# Substitutions in a minibinder against an Erysipelotrichaceae RNA-binding protein

The target is an RNA-binding protein from Erysipelotrichaceae, possibly a single domain of it.

Target sequence: MLRKNAQALRPIVQVGKDGIGENMIRSLNNALEARELVKCTLLKTSPVGSREAAIECAGRTHSEIIQIIGHTFVLYRRSDKNIMGLKK

Starting minibinder: SDNISSILFIIIKLTGFLRGEPSGKDLDKVKSFFDNIAEKTEGLLDSSDAKQMKSFQSKFNKVDFEKISKDELAELFEELVDIYTLVYDAEASQ

Computed backbone of the complex, before any changes:
């Protein structure tokens, strides 16, 4: 039996009450390297808003803030895989 | 793969449009790209994900990019990112 529920469609990285720590940034870097595009969400317990979290995460991972949508934000960073095919 | 590269391309085009770039003609082209992606990924997705893809495909094709509100466009963008994720995960599990 497959468990295909809302969790399978949830953001890859979450910001909780402890905010943006080293383990979270490490997970985000790994996700950006694999997928280039990563959706992050703030839990209700987050001490900061989505704009502040997006700025800190983007700065610490050297990624671009693509969009901030309510309690979520989307980051992009080109990886060695270059999924988008950006050249020149 | 070509599918996830194409979805990512569409996401970046929508980002430009959200930021005020004039690109309405290019946005019409991305509708046909998405139709091809939906067809190519049909066999990779389980029934739940295929239903989500088909629902989004119908919604995306009905969008009038000249009239869409910023709030509606942001919702569309988030849904497209969800589609990227499910196609990425489906291909990664092959």
């Amino acid at each position: 039996m497959l468990r295909k529920n809302a969790q399978a469609l949830r953001p890859i990285v979450q910001v909780g009450k402890d905010g943006i720590g080293e383990n979270m940034i490490r997970s985000l870097n790994n996700a950006l390297e694999a997928r280039e595009l990563v959706k992050c969400t703030l839990l209700k317990t987050s001490p900061v808003g989505s704009r502040e979290a997006a700025i800190e995460c983007a700065g610490r991972t050297h990624s671009e803030i693509i969009q901030i949508i309510g309690h979520t934000f989307v980051l992009y960073r080109r990886s060695d895989k270059n999924i988008m095919g950006l050249k020149k | 793969s070509d599918n996830i590269s194409s979805i990512l391309f569409i996401i970046i085009k929508l980002t430009g449009f959200l930021r005020g770039e004039p690109s309405g003609k290019d946005l019409d082209k991305v509708k046909s790209f998405f139709d091809n992606i939906a067809e190519k990924t049909e066999g990779l997705l389980d029934s739940s994900d295929a239903k989500q893809m088909k629902s989004f495909q119908s919604k995306f094709n009905k969008v009038d990019f000249e009239k869409i509100s910023k709030d509606e466009l942001a919702e569309l963008f988030e849904e497209l990112v969800d589609i990227y994720t499910l196609v990425y995960d489906a291909e990664a599990s092959q």

All structures and binding effects described here are computed, and none is measured.

1. The first design carries T85A, which is predicted to improve binding. In the binder's fourth helix, threonine only grazes target R35, while alanine lies at the edge of both R35 and target I12. Binder S5 settles against target I83, and binder E78 loses its packing with target I69. The gain may come from a smaller side chain letting the helix seat better, since alanine itself makes little contact. This design becomes the running best.

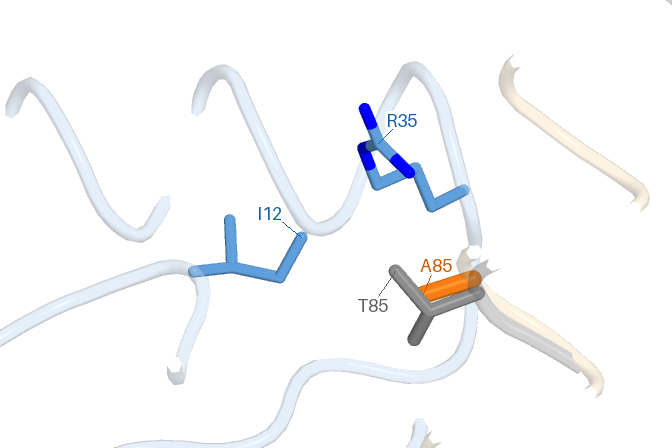
T85A beside target I12 and R35, with the old side chain in gray, the new one in orange and target residues in blue. Each close-up shows one of several predicted models, with close polar atoms joined by dashes; the description keeps to bonds found in a majority of the models.

2. Y88F, one turn further along the helix, is predicted to be harmless, with no clear gain. The tyrosine rests against target A34 and R35 and forms hydrogen bonds with the A34 backbone and target K81. Phenylalanine gives up those bonds but keeps the ring contacts, which suggests that the ring matters more than the hydroxyl. The running best is unchanged.

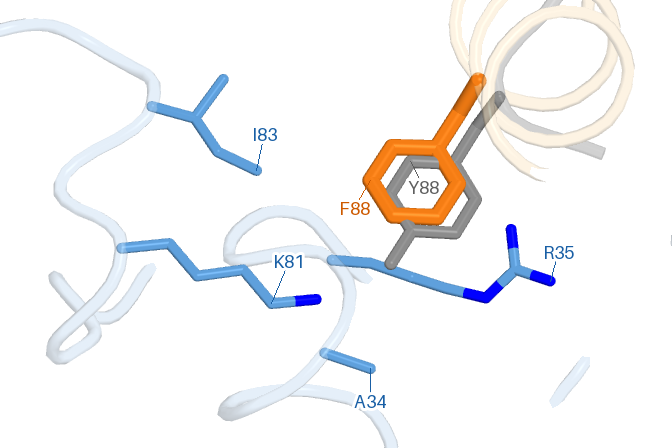
Y88F with target A34, R35, K81 and I83.

3. With S5G/Y84F, the binder is predicted to bind far more weakly. In the running best, binder S5 in the first helix hydrogen-bonds to the backbone of target I83, while binder Y84 bonds to the backbone of target R35 and lies against L37. The variant cannot be placed reliably on the target. Each substitution removes a hydroxyl, and glycine may also loosen the helix, but this design cannot apportion the loss. Neither is kept.

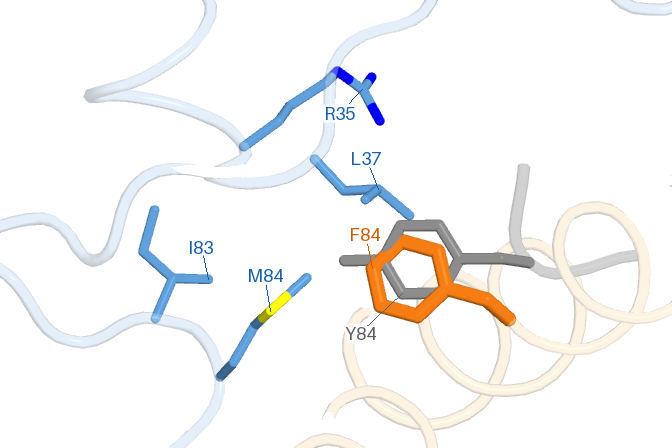
Y84F with target R35, L37, I83 and M84.

4. R19S/Q52Y underperforms in silico. Binder R19, on the first helix, reaches the backbone of target I65 and I66 with hydrogen bonds, whereas the short serine only brushes Q67. In the third helix, Q52 has a marginal contact with target L9, and tyrosine finds no lasting partner. The binder also changes position, losing the packing of I4 and S5 with target I83 and of I11 with target L37. Lost reach at position 19 is a plausible cause, though Q52Y may contribute. Both are discarded.

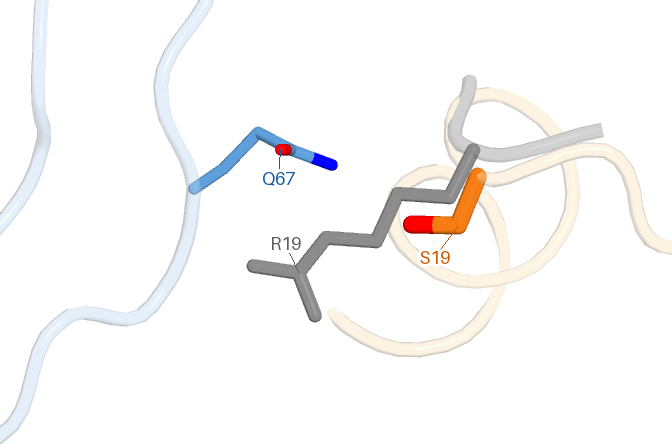
R19S near target Q67, with the old binder laid onto the new pose.

5. The pair I4L/Y88F is predicted to be helpful. Near the start of the first helix, leucine contacts target I83 as isoleucine did. F88 again gives up the tyrosine's hydrogen bonds and stays against target A34 and R35, but now also reaches I83. Binder S5 and I11 lose their packing with target I83 and L37, respectively. Because Y88F alone was neutral, the gain appears to need I4L, either by itself or through a joint fit around I83. Both substitutions enter the running best.

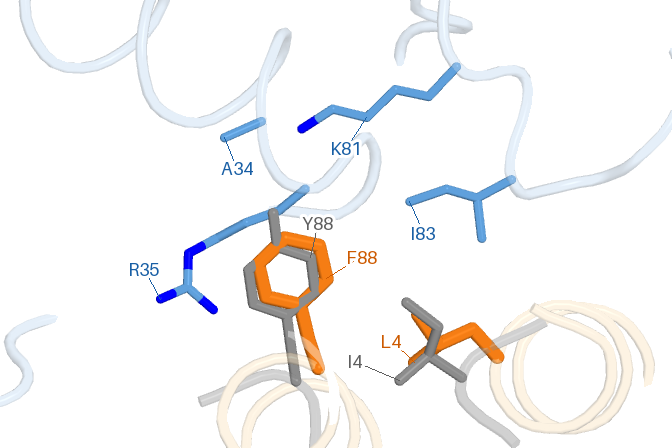
Y88F and I4L with target A34, R35, K81 and I83.

6. N36K, in the binder's second helix, is predicted to impair binding. Neither asparagine nor lysine keeps a consistent contact with the target, so the contacts do not explain the result. The added positive charge could be unwelcome near a target rich in lysine and arginine, but that is conjecture. N36 stays.

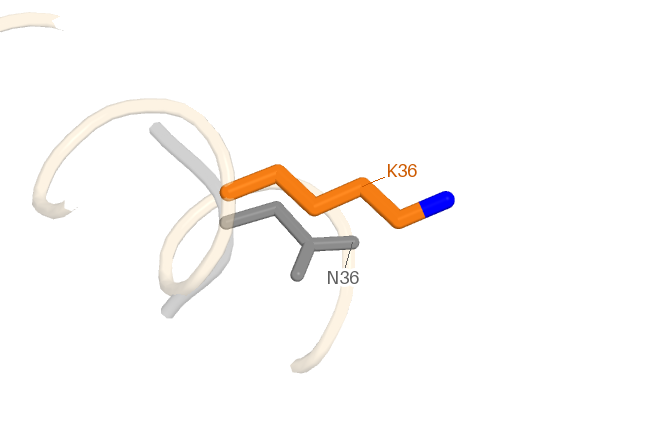
N36K, with no target residue close enough to be drawn.

7. The design with V81I/D82E underperforms by a wide margin in silico. In the middle of the fourth helix, binder V81 fits against target L37, K39 and V74, and binder D82 forms a salt bridge with K39. The variant yields no dependable bound arrangement. Both substitutions preserve the chemistry while adding a carbon, so this strand surface may leave little spare room, though either could be responsible. The running best stands.

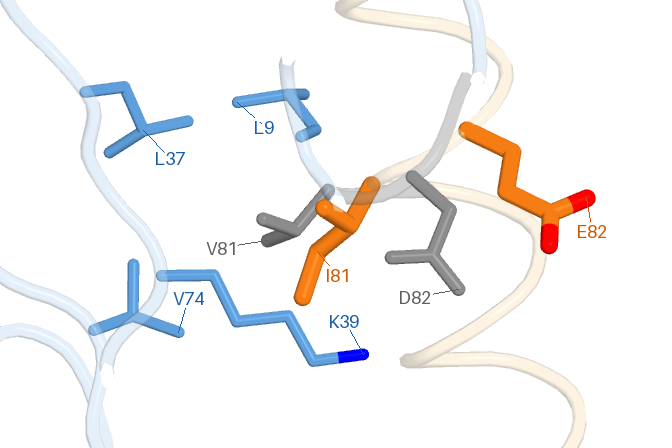
V81I and D82E with target L9, L37, K39 and V74.

8. A74S/E78L is predicted to bind more tightly. Both positions lie early in the fourth helix. Serine preserves alanine's contact with target I69, while leucine replaces the glutamate's salt bridge to target K39 with a nonpolar contact to I69. Covering this hydrophobic strand residue may be worth more than the ion pair, particularly as binder D82 also pairs with K39. Neither substitution is tested alone, and they are carried forward together.

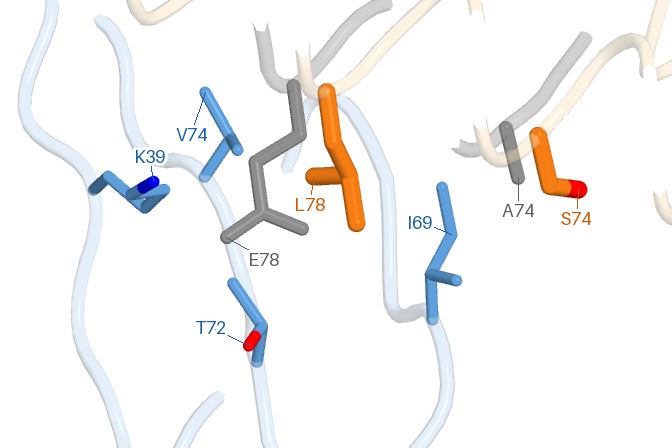
E78L and A74S with target K39, I69, T72 and V74.

9. On its own, Y84F is predicted to be very harmful. Phenylalanine remains against target L37 and also meets target M84, but cannot form the tyrosine's hydrogen bond to the R35 backbone. Elsewhere, binder L78 gains contact with target T72, binder S5 leaves target M84, and binder R19 loses its bond to the I65 backbone. The hydroxyl probably fixes the helix in place in a way that extra packing cannot replace, and its loss could be enough to account for design 3. Y84 is retained.

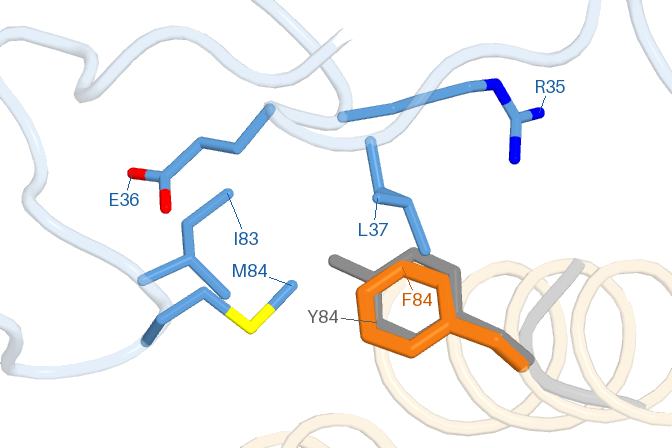
Y84F with target R35, E36, L37, I83 and M84.

10. S1V/D89P is predicted to impair binding severely. At the binder's N-terminus, serine only skims target I83, and valine makes no persistent contact. Late in the fourth helix, D89 forms salt bridges with target R10 and R35, whereas proline keeps just a faint contact with R35. Binder S5 also loses contact with target M84. Proline removes a complementary charge and tends to disrupt helices, making it the likelier cause, although it is not isolated. Neither substitution is adopted.

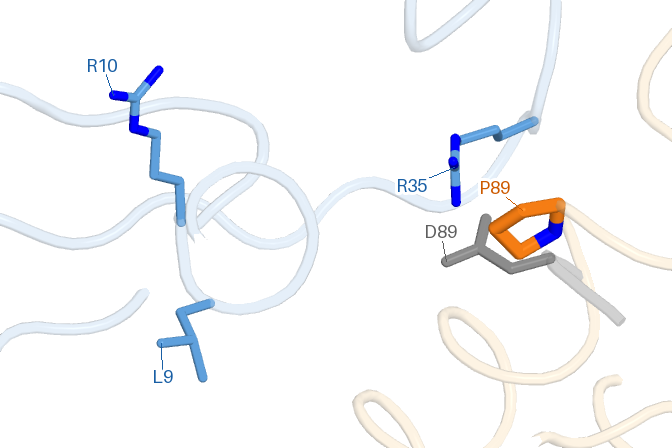
D89P with target L9, R10 and R35.

11. R19K leaves predicted binding essentially unchanged. Arginine hydrogen-bonds to target Q67 and to the backbone of I65 and I66, while lysine makes only light contact with I66 and Q67. Binder L8 and I12 gain packing with target I83 and M84, respectively, as binder S5 loses M84. The arginine's bonds thus seem dispensable when another long, basic residue takes its place. The running best keeps R19.

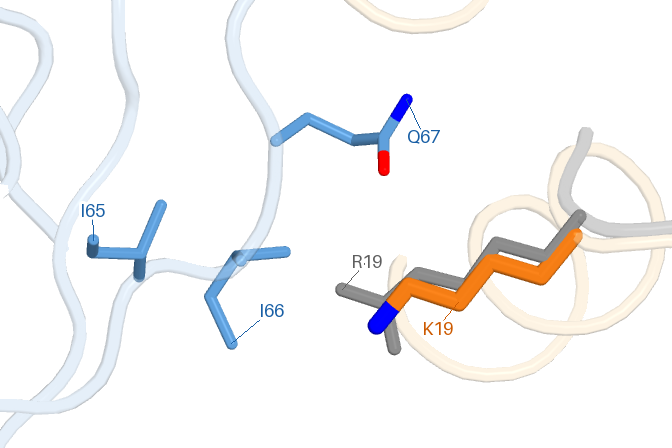
R19K with target I65, I66 and Q67.

12. Combining L78Y/L86I gives a design predicted to bind much more weakly. Where binder L78 contacts target I69, tyrosine spreads across K39, I69, T72 and V74 and hydrogen-bonds to the backbone of I69 and T72. Binder F77, however, loses its contact with I69. Further along the helix, L86 grazes target R10, and isoleucine does not maintain that contact. The bulky ring may displace F77, or the β-branched isoleucine may suit the helix poorly. Despite the added contacts, the pair is dropped.

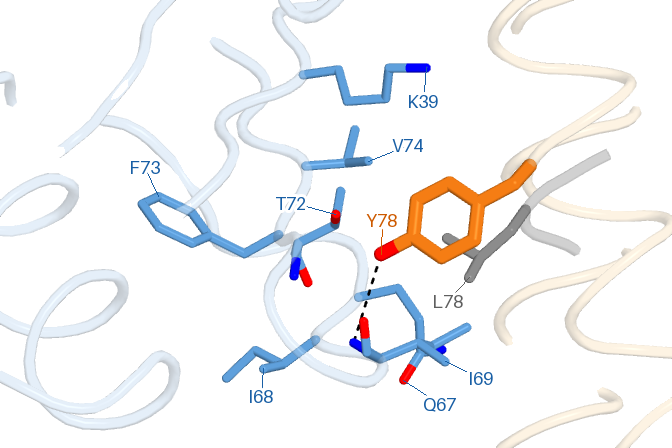
L78Y with target K39, Q67, I69, T72 and V74.

13. L86I/F88Y is predicted to be strongly harmful. Binder I86 again lacks the leucine's slight contact with target R10. Y88 restores the hydrogen bond to the backbone of target A34 and lies against A34, R35 and E36. The binder moves, however, and its L4, S5 and L8 lose contact with target I83, M84 and L37, respectively. Suspicion falls on L86I, which is shared with design 12, but tyrosine could also undo a fit that L4 and F88 achieve together. The running best remains as it was.

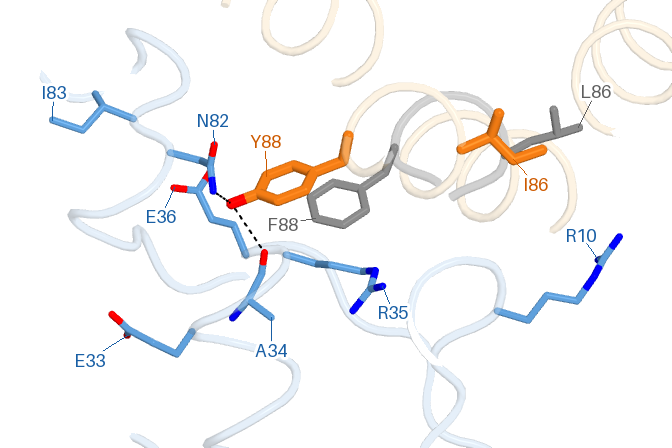
F88Y and L86I with target R10, A34, R35, E36 and I83.

14. In silico, V81Y greatly underperforms the running best. The binder's tyrosine keeps valine's contacts with target L37 and V74 and adds a hydrogen bond to Q67, but no longer lies against K39. Binder T15 and F77 both lose target I66, and binder L18 loses Q67. The large ring probably props the helices away from the target's strands, consistent with the tight space suggested by design 7. V81 is kept.

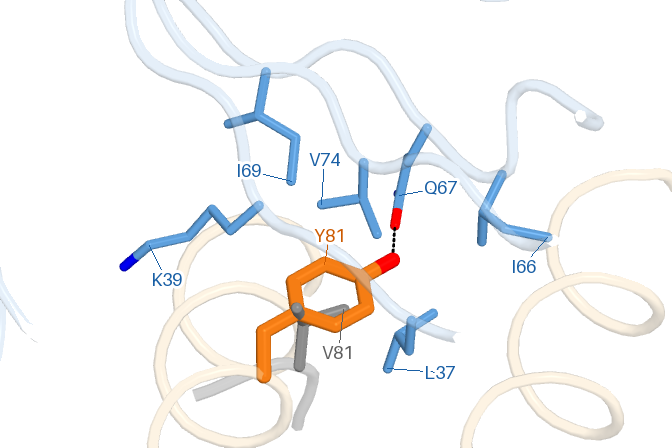
V81Y with target L37, K39, I66, Q67, I69 and V74.

15. L18M is predicted to improve binding. Both side chains extend from the binder's first helix to rest against target Q67, so the contacts offer no clear explanation. Methionine is longer, unbranched and more flexible, and may conform better to the glutamine side chain. The substitution joins the running best.

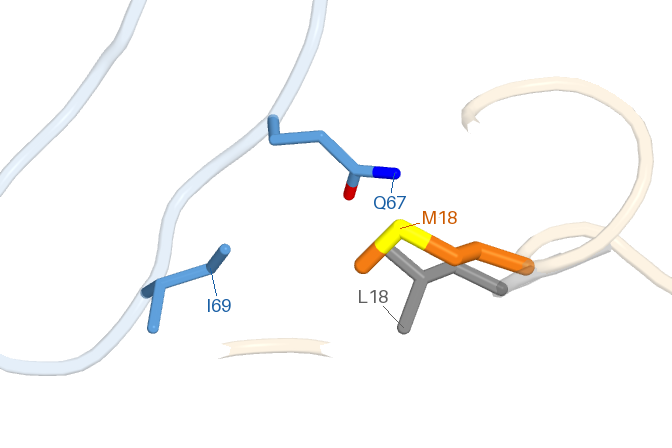
L18M with target Q67 and I69.

16. For I11Q, the prediction is much weaker binding. Binder I11, in the first helix, is only marginally in contact with target L37, yet the glutamine variant has no credible placement on the target. A polar amide may be poorly tolerated beside this hydrophobic patch, or isoleucine may support the binder's own core. I11 stays in place.

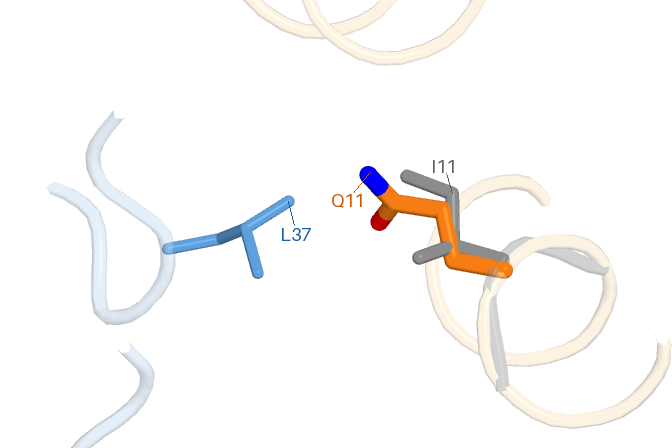
I11Q near target L37, with the variant laid onto the earlier design's pose.

17. R19K, now alongside M18, is again predicted to be harmless, with no advantage. The binder's arginine hydrogen-bonds to the backbone of target I65 and I66, and lysine merely brushes them. As in design 11, losing these bonds has no evident cost, so the position appears to accept either long, basic side chain. R19 is retained.

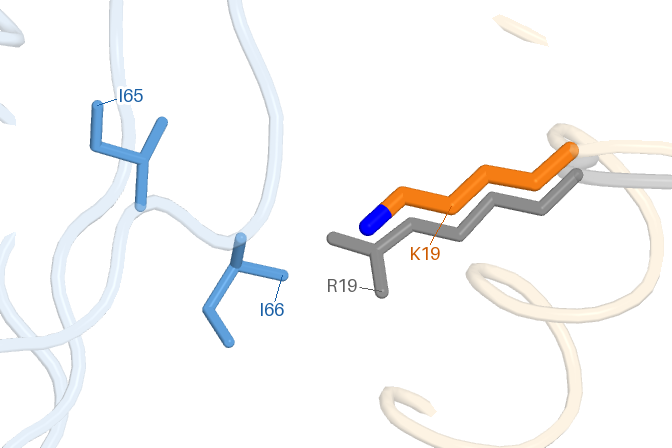
R19K with target I65 and I66.

The best design overall is design 15, which carries I4L/L18M/A74S/E78L/T85A/Y88F. It is predicted to bind much more tightly than the starting minibinder, and its interface is modelled with confidence.

Final sequence: SDNLSSILFIIIKLTGFMRGEPSGKDLDKVKSFFDNIAEKTEGLLDSSDAKQMKSFQSKFNKVDFEKISKDELSELFLELVDIYALVFDAEASQ

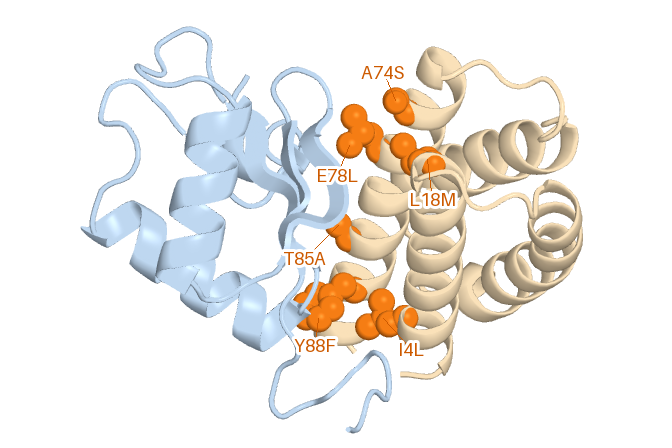
The whole final complex, with the target in pale blue, the binder in pale orange and the side chains that differ from the start as orange spheres.

The predictions favor a binder whose first and fourth helices cover the target's strand residues L37, I66, Q67, I69 and V74 with closely fitted, mostly nonpolar side chains. Binder F77 and a compact V81 form the centre, flanked by L8 against target L37 and M84, T15 against I66, and a flexible M18 against Q67. Binder S74 and L78, favored as a pair, cover I69. A small alanine suits position 85, and L4 is favored together with an aromatic F88 against target A34 and R35.

Among the polar contacts, the best supported is the hydrogen bond from binder Y84 to the backbone of target R35. Binder S5 bonds to the I83 backbone, and position 19 accepts arginine or lysine. Acidic side chains meet the target's basic ones, with binder D82 at K39, D89 at R35 and D49 at R10, although none is tested individually.

The predictions argue against removing the Y84 hydroxyl, placing a bulky ring at binder position 81, and introducing glutamine at 11 or lysine at 36. S5G, R19S/Q52Y, V81I/D82E, S1V/D89P, L78Y and L86I also warrant caution, with evidence only from combined substitutions. On this target, the predictions favor preserving the fit of both helices over adding contacts at any one position.